Mutations in a minibinder against a bacterial GTP pyrophosphokinase

The target was a bacterial GTP pyrophosphokinase, with the sequence: MATREKAVEIAATAHAGVKDKQGQPYLLHPLRVMQGVEGETAQIVAALHDVVEDTPITFEDLALEGFSEEVLAALRLVTHDDGQSYADYVIACKANPIARQVKHSDLRDNANLSRLLLRPEKFATDAQRMQRYVLSYRFLEEEMTDVDYKKLMAAL

The starting minibinder had the sequence: MSEIEKIDRRIFFGNLENFVEIFEEVMDFGIRISSKTLKQVEKQFLEVYDENFPGSPYAEEDKERIRGTFKGVRKAAKENTERLEREERQ

Co-folded model of the target and the binder:
Amino acid sequence: MATREKAVEIAATAHAGVKDKQGQPYLLHPLRVMQGVEGETAQIVAALHDVVEDTPITFEDLALEGFSEEVLAALRLVTHDDGQSYADYVIACKANPIARQVKHSDLRDNANLSRLLLRPEKFATDAQRMQRYVLSYRFLEEEMTDVDYKKLMAAL
Amino acid sequence: MSEIEKIDRRIFFGNLENFVEIFEEVMDFGIRISSKTLKQVEKQFLEVYDENFPGSPYAEEDKERIRGTFKGVRKAAKENTERLEREERQ
Repeated sequence: MATREKAVEIAATAHAGVKDKQGQPYLLHPLRVMQGVEGETAQIVAALHDVVEDTPITFEDLALEGFSEEVLAALRLVTHDDGQSYADYVIACKANPIARQVKHSDLRDNANLSRLLLRPEKFATDAQRMQRYVLSYRFLEEEMTDVDYKKLMAAL
Repeated sequence: MSEIEKIDRRIFFGNLENFVEIFEEVMDFGIRISSKTLKQVEKQFLEVYDENFPGSPYAEEDKERIRGTFKGVRKAAKENTERLEREERQ
């Protein structure tokens, strides 16, 4: 069975040379998300959560590495499909305890204001992205119903 | 240098320090990160620096600080790998 070490190794290699929306090396993001979840399965999913979405690595590749079906099921949920609205994607994550933890930690890290550079030309885009992250984060804290969440996301 | 640029420079180096902290926690888990990967991350920090601070009068000084930080990180990663390899042989 593949380990946390293997998951971090794959993430480190797959994300090498990529930068995040805040202009920092992307590798830091999966490591911080991993810190925000509990249990080995959730930590593995956190480390890998953007690998299929952002890199050529496939779910089949990860299955061949020996990651469990529980890991792969949660990874499919946290990997956003273009045919699914963002709100529906987050709602689907909420239904799986592992995917929920990982997405919650992911949103917390993406919304971290202390790392945001003061780039005046990006203020509007950054603000819009933060609205989405904050709303989705609070939804995963069960502060609103699925219906109300969808309404609020549609109004952004 | 404008006040916004001074703040952004402080934030940039705070993020570099945060990387060192996160890396140390990952090594505490017994996880290896290769020297090649760390070189790629160093390159990214240097590129991000240039994108955010074009023409900065502090560029030489700041890039030496970035390079020096990664020299230390690579040394720590090498030591961690050697420790783990000794433990695996036992």

All structures and changes in binding described here were computational predictions, not experimental observations.

Design 1. The mutations F12->D and E25->L were made in helix 1 of the starting binder, which served as the parent. It had no reliable placement on the target, so neither old residue could be assigned a partner. The prediction was a probable loss of affinity. The variant could not be placed either, leaving no contacts to explain the loss, and both mutations were dropped.

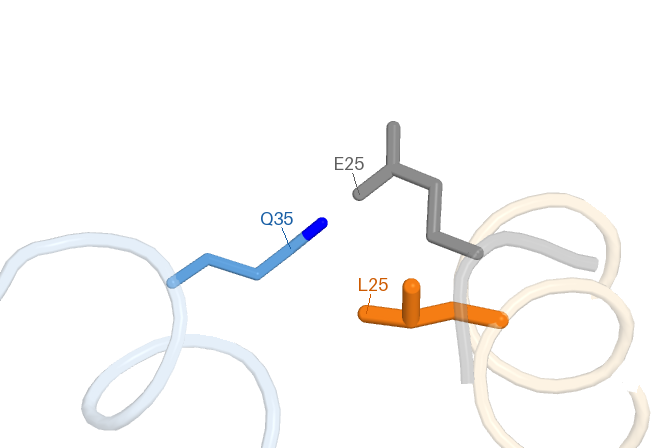
Binder mutation E25->L is shown with target Q35, with the old side chain in gray, the new one in orange and the target in blue. These views use one predicted model apiece and draw its polar contacts as dashes; the discussion ignores those that don't recur across predictions.

Design 2. F19->Y added a hydroxyl to a ring in binder helix 1, and E51->M removed a charge from helix 2. What the old residues touched was unknown. The model suggested that affinity was lower than before. The binding geometry remained uncertain, so the cause could not be traced, and the parent was kept.

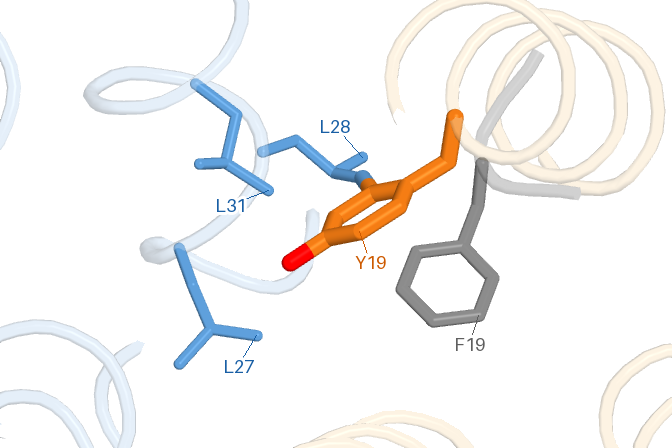
Binder mutation F19->Y is shown with target L27, L28 and L31.

Design 3. G14->L and E25->L put two leucines into binder helix 1, at positions without established contacts. According to the structural model, the pair decreased binding. No dependable arrangement of the two proteins emerged, and the parent stayed. Leucine at position 25 had now appeared in two poorer designs, although each time a second mutation could have been responsible.

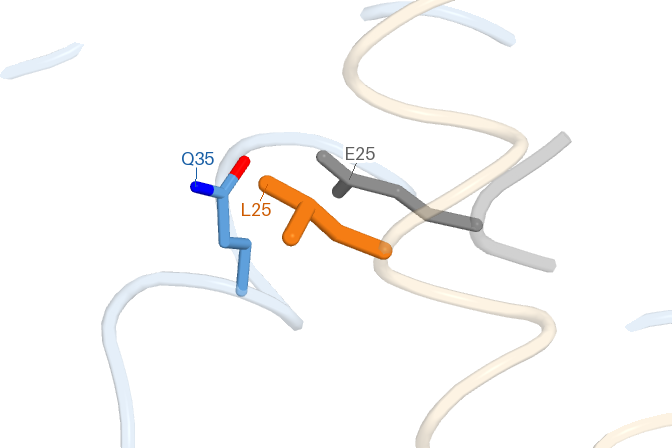
Binder mutation E25->L is shown with target Q35.

Design 4. E25->A in binder helix 1 was combined with I31->L in the following loop. Neither old side chain had a known partner. The forecast was probably no real difference in affinity. Trimming the glutamate and reshaping the loop residue left the complex poorly defined, and neither mutation was retained.

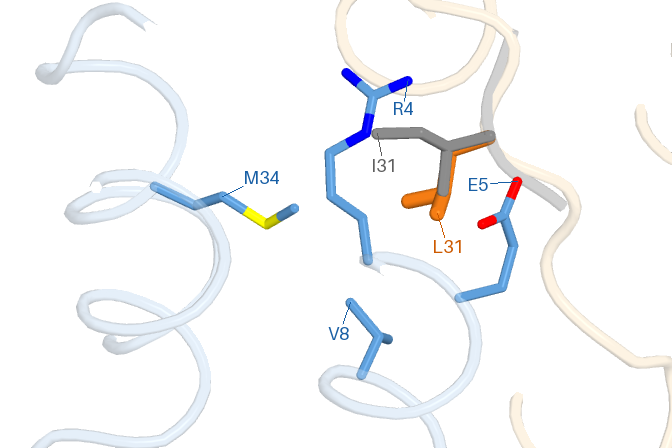
Binder mutation I31->L is shown with target R4, E5, V8 and M34, with the parent superimposed on the variant's pose.

Design 5. N18->D introduced a negative charge into binder helix 1, while I22->M replaced a branched side chain with a flexible one a turn away. The parent offered no trustworthy contacts for either position. The model suggested that affinity stayed about where it was. The variant's position on the target was also unresolved, and the parent was unchanged.

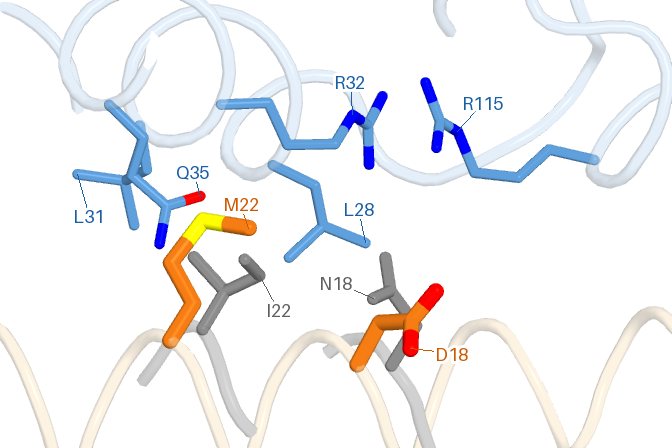
Binder mutations I22->M and N18->D are shown with target L28, L31, R32, Q35 and R115.

Design 6. F19->L and E25->Q removed an aromatic ring and a charge from binder helix 1, again at positions whose partners were undetermined. According to the structural model, binding was essentially unaffected. The variant had no convincing placement, and the mutations were set aside.

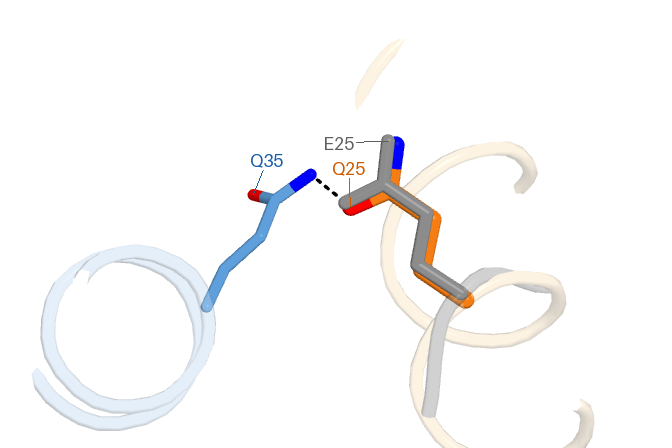
Binder mutation E25->Q is shown with target Q35, with the parent superimposed on the variant's pose.

Design 7. I11->Y and N52->Y placed a tyrosine in each of the binder's first two helices, replacing residues with no assignable contacts. The computed result was probably little change in affinity. The added rings did not settle the binder on the target, and the starting sequence remained the parent.

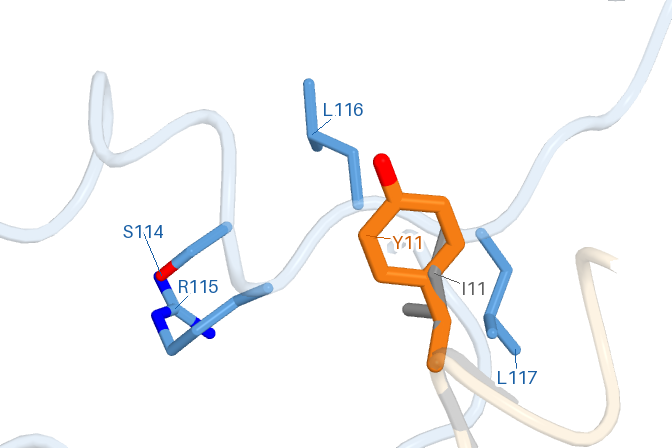
Binder mutation I11->Y is shown with target S114, R115, L116 and L117.

Design 8. E25->F in binder helix 1 was paired with V48->L in helix 2. The contacts of both old residues were unknown. The model suggested that affinity was far higher than before, and the complex now had a well-defined geometry. Binder F25 lay against M34 and Q35 of a target helix, while binder L48 rested on G23 and Q24 of a target loop. The broad ring plausibly covered surface that glutamate, alanine, glutamine and leucine could not, and the longer side chain at position 48 may have reached the backbone left accessible by the target glycine. The two contributions could not be separated. This design became the parent.

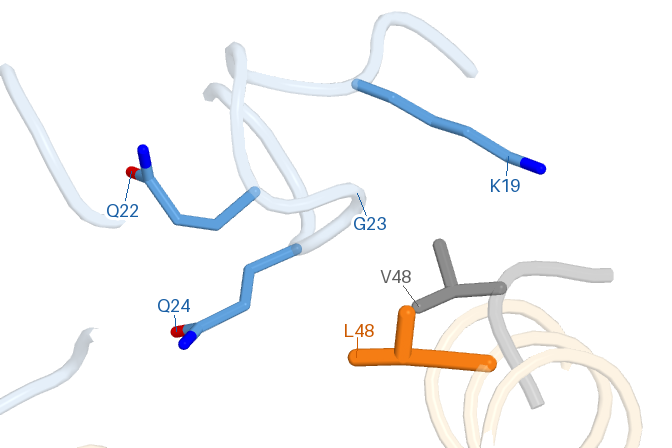
Binder mutation V48->L is shown with target K19, Q22, G23 and Q24.

Design 9. E5->D shortened a glutamate in binder helix 1 that had lain along target R119 and formed a salt bridge with it. T37->I enlarged a residue in helix 2 that had only grazed target A12 and L27. According to the structural model, binding decreased sharply. Binder D5 kept the salt bridge but lost the packing, I37 met target A12, and binder D8 gained contact with target L118. Two backbone hydrogen bonds disappeared, from binder R32 to target E5 and from binder E51 to target K122. Such scattered losses suggested that the binder had shifted, perhaps to accommodate the shorter acid or the bulkier isoleucine. Design 8 remained the parent.

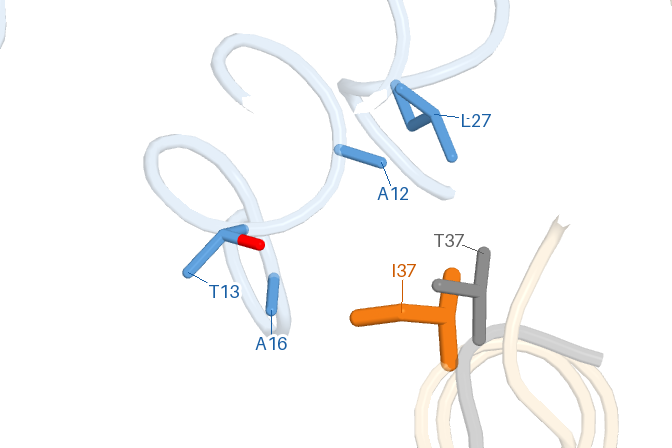
Binder mutation T37->I is shown with target A12, T13, A16 and L27.

Design 10. R32->A was made in the binder loop and N52->S in helix 2. The arginine had engaged target E5 through packing, a salt bridge and a backbone hydrogen bond, and the asparagine had made a backbone hydrogen bond to target R119. The prediction was a probable large loss of affinity. The binder could no longer be placed reliably. Alanine cannot pair with a carboxylate, so removal of the salt bridge was a reasonable explanation, although the serine may also have contributed. Both mutations were dropped.

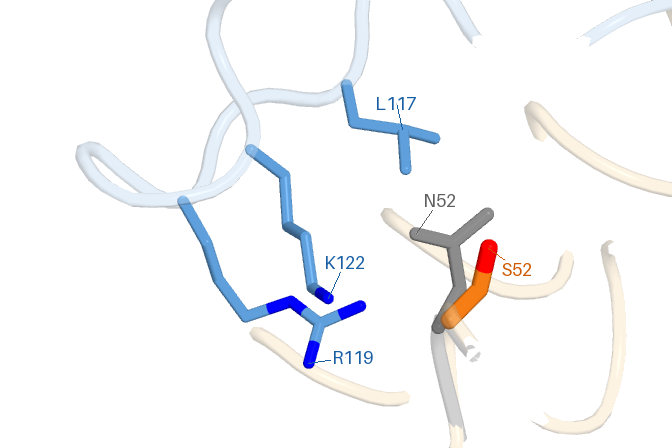
Binder mutation N52->S is shown with target L117, R119 and K122, with the variant superimposed on the parent's pose.

Design 11. D8->N and F29->L both lay in binder helix 1. The aspartate had touched target L117, hydrogen-bonded to the backbone of L118 and R119, and formed a salt bridge with R119. The phenylalanine had rested against target R4 and Q43. The model suggested that affinity was higher than before. Binder N8 packed against target L117 and L118 and kept the hydrogen bond to L118, while L29 touched only target R4. Elsewhere, binder I11 reached target L116 and binder Q44 bonded to the backbone of target G17, but binder I4 and E5 lost their contacts with target R119. A closer fit to the two target loops may have outweighed the lost salt bridges, though neither mutation was tested alone. This design became the parent.

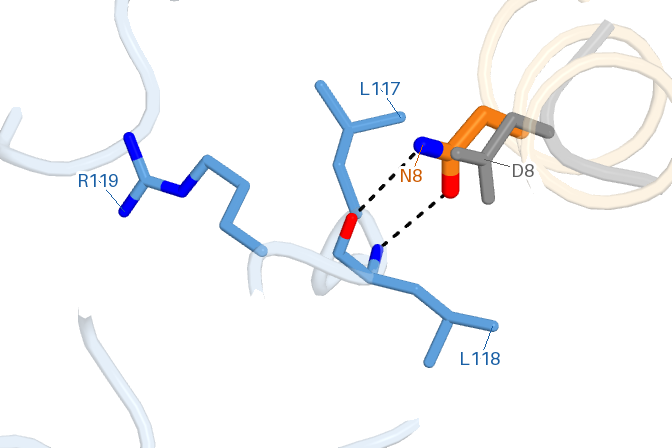
Binder mutation D8->N is shown with target L117, L118 and R119.

Design 12. I22->D and V26->E placed acids on successive turns of binder helix 1. The isoleucine had packed against target L28, L31 and R32, and the valine against target L31. According to the structural model, binding decreased greatly, and the complex lost its defined geometry. The likely reason was the cost of stripping water from carboxylates to set them against leucines, which the nearby target R32 apparently could not repay. The parent was kept.

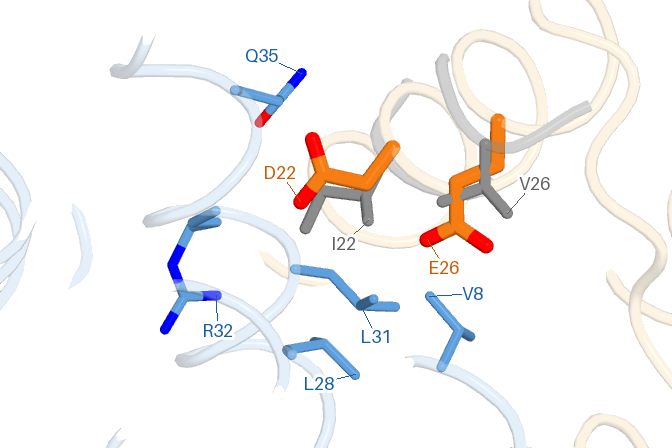
Binder mutations I22->D and V26->E are shown with target V8, L28, L31, R32 and Q35, with the variant superimposed on the parent's pose.

Design 13. N15->V and F19->A altered the middle of binder helix 1. The asparagine had contacted target Q24 and R115 and hydrogen-bonded to the R115 backbone, while the phenylalanine had lain against target L28. The forecast was a probable gain in affinity. Binder V15 kept both packing partners without the hydrogen bond, and A19 still touched target L28. Binder F23, itself unchanged, now met target L28 and L31. Removing one ring may have let its neighbor settle onto the leucines, and valine may have been cheaper to bury than an amide. Both mutations were carried forward in the new parent.

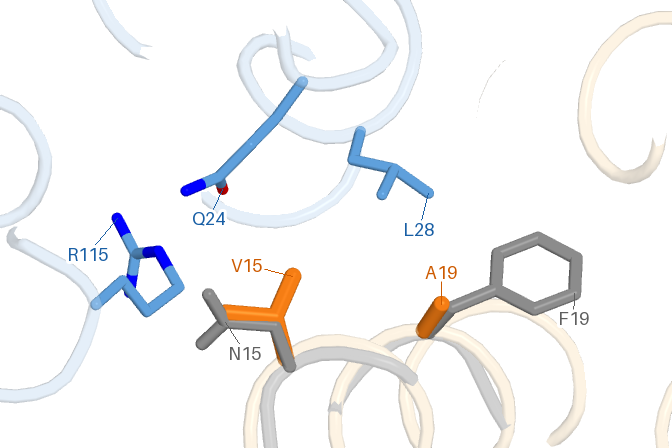
Binder mutations N15->V and F19->A are shown with target Q24, L28 and R115.

Design 14. I4->T and V15->I were made in binder helix 1, where the isoleucine had touched target P120 and the valine target Q24 and R115. The model suggested that affinity remained about where it was. Binder T4 contacted target L118 instead, I15 added target L117 to its partners, and binder N18 came against target R115. Either both positions were tolerant, or a gain at one offset a loss at the other. Design 13 remained the parent.

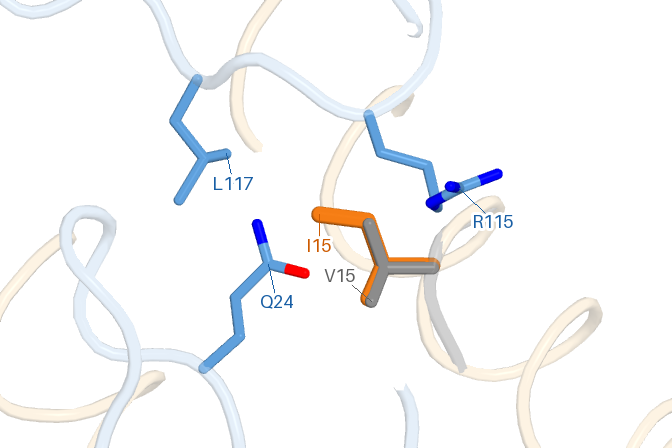
Binder mutation V15->I is shown with target Q24, R115 and L117.

Design 15. I31->L changed a binder loop residue that had packed against target R4, E5 and V8. T81->E changed a residue in helix 3 that had no persistent contact with the target. According to the structural model, binding was largely unaffected. The leucine kept target R4 and E5 but lost V8, and the backbone hydrogen bond from binder R32 to target E5 disappeared. Binder E81 stayed out of the interface. The loop thus seemed to tolerate a modest rearrangement, and the parent was retained.

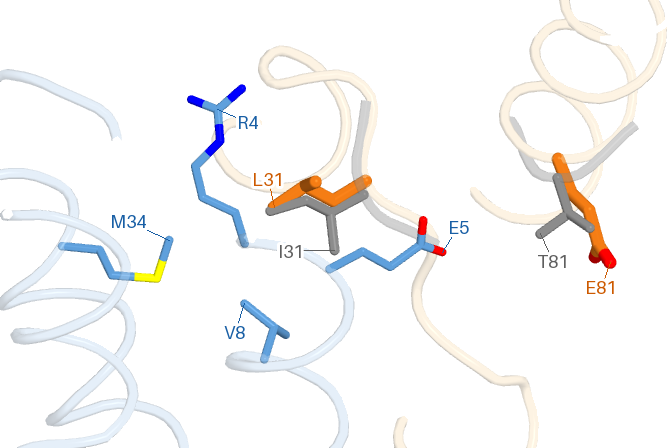
Binder mutations I31->L and T81->E are shown with target R4, E5, V8 and M34.

Design 16. V15->Q in binder helix 1 was combined with Q44->K in helix 2. The valine had contacted target Q24 and R115, while the glutamine had lain against target G17 and P25 and hydrogen-bonded to the backbone of G17 and V18. The computed result was a probable loss of affinity. Binder Q15 kept the valine's partners and added a hydrogen bond to the target R115 backbone. Binder K44 touched target G17, K19 and P25 but made neither of the former hydrogen bonds, and binder Q40 lost contact with target G17. Lysine probably could not replace an amide, which both donates and accepts hydrogen bonds, although restoring polarity at position 15 may also have carried a cost. Neither mutation was kept.

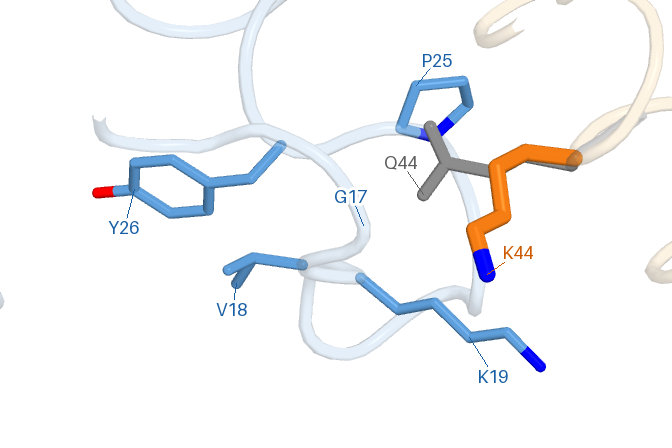
Binder mutation Q44->K is shown with target G17, V18, K19, P25 and Y26.

Design 17. F25->N replaced the ring in binder helix 1 that had covered target M34 and Q35. I31->K replaced the loop residue that had met target R4, E5 and V8. The model suggested that affinity was lower than before. Binder N25 touched and hydrogen-bonded to target Q35 but lost M34. Binder K31 still touched target R4 and E5, but lost V8 and brought its positive charge close to that of R4. Reduced nonpolar contact and charge repulsion probably outweighed the polar gains, which included a salt bridge from binder E51 to target K19. The parent was kept.

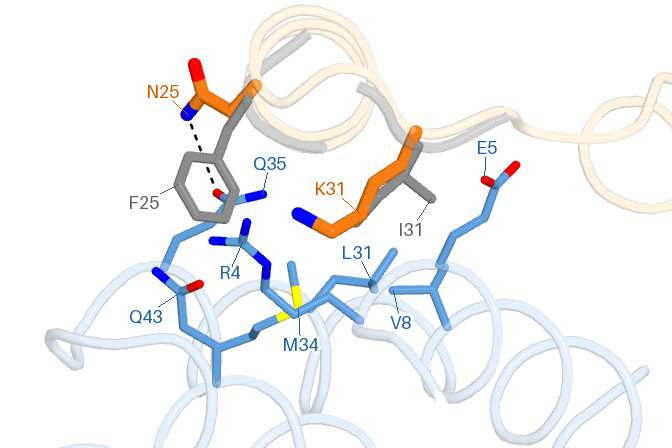
Binder mutations I31->K and F25->N are shown with target R4, E5, V8, L31, M34, Q35 and Q43.

Design 13 ranked best overall and was predicted to bind far better than the starting binder. It carried D8->N, N15->V, F19->A, E25->F, F29->L and V48->L.

Its sequence was: MSEIEKINRRIFFGVLENAVEIFEFVMDLGIRISSKTLKQVEKQFLELYDENFPGSPYAEEDKERIRGTFKGVRKAAKENTERLEREERQ

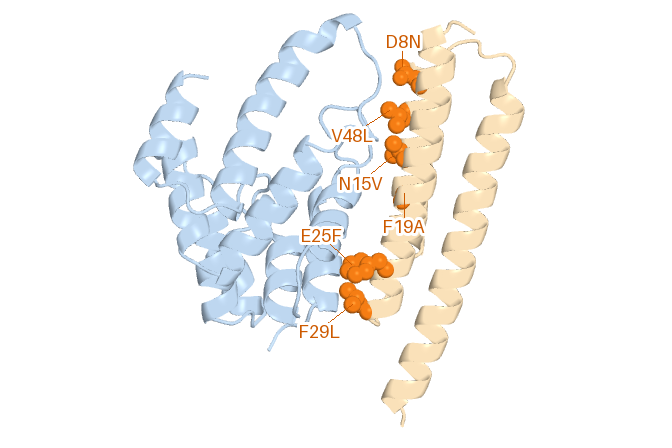
The whole final complex is shown with the target in pale blue, the binder in pale orange and the side chains that differ from the start as orange spheres.

The predictions favored a nonpolar face on binder helix 1. There A19, I22, F23 and V26 covered target L28 and L31, and an aromatic ring at position 25 lay on target M34 and Q35. Earlier in that helix, binder I4, I7, I11 and a neutral amide at position 8 followed the target segment from R115 to P120, and a branched nonpolar residue suited position 15. In the binder loop, the favored arrangement was isoleucine or leucine at position 31 beside an arginine paired with target E5. On helix 2, binder Q44 supplied hydrogen bonds to the backbone of target G17 and V18, while V41, F45 and L48 covered the target loop from G23 to P25.

The predictions disfavored acids at binder positions 22 and 26, lysine at 31 or 44, asparagine at 25, removal of the loop arginine, and the combination of E5->D with T37->I. Because the mutations came in pairs, each preference at a single position remained an inference. Taken together, they favored close nonpolar packing supported by a few well-placed polar groups, even where that meant giving up a hydrogen bond or a salt bridge.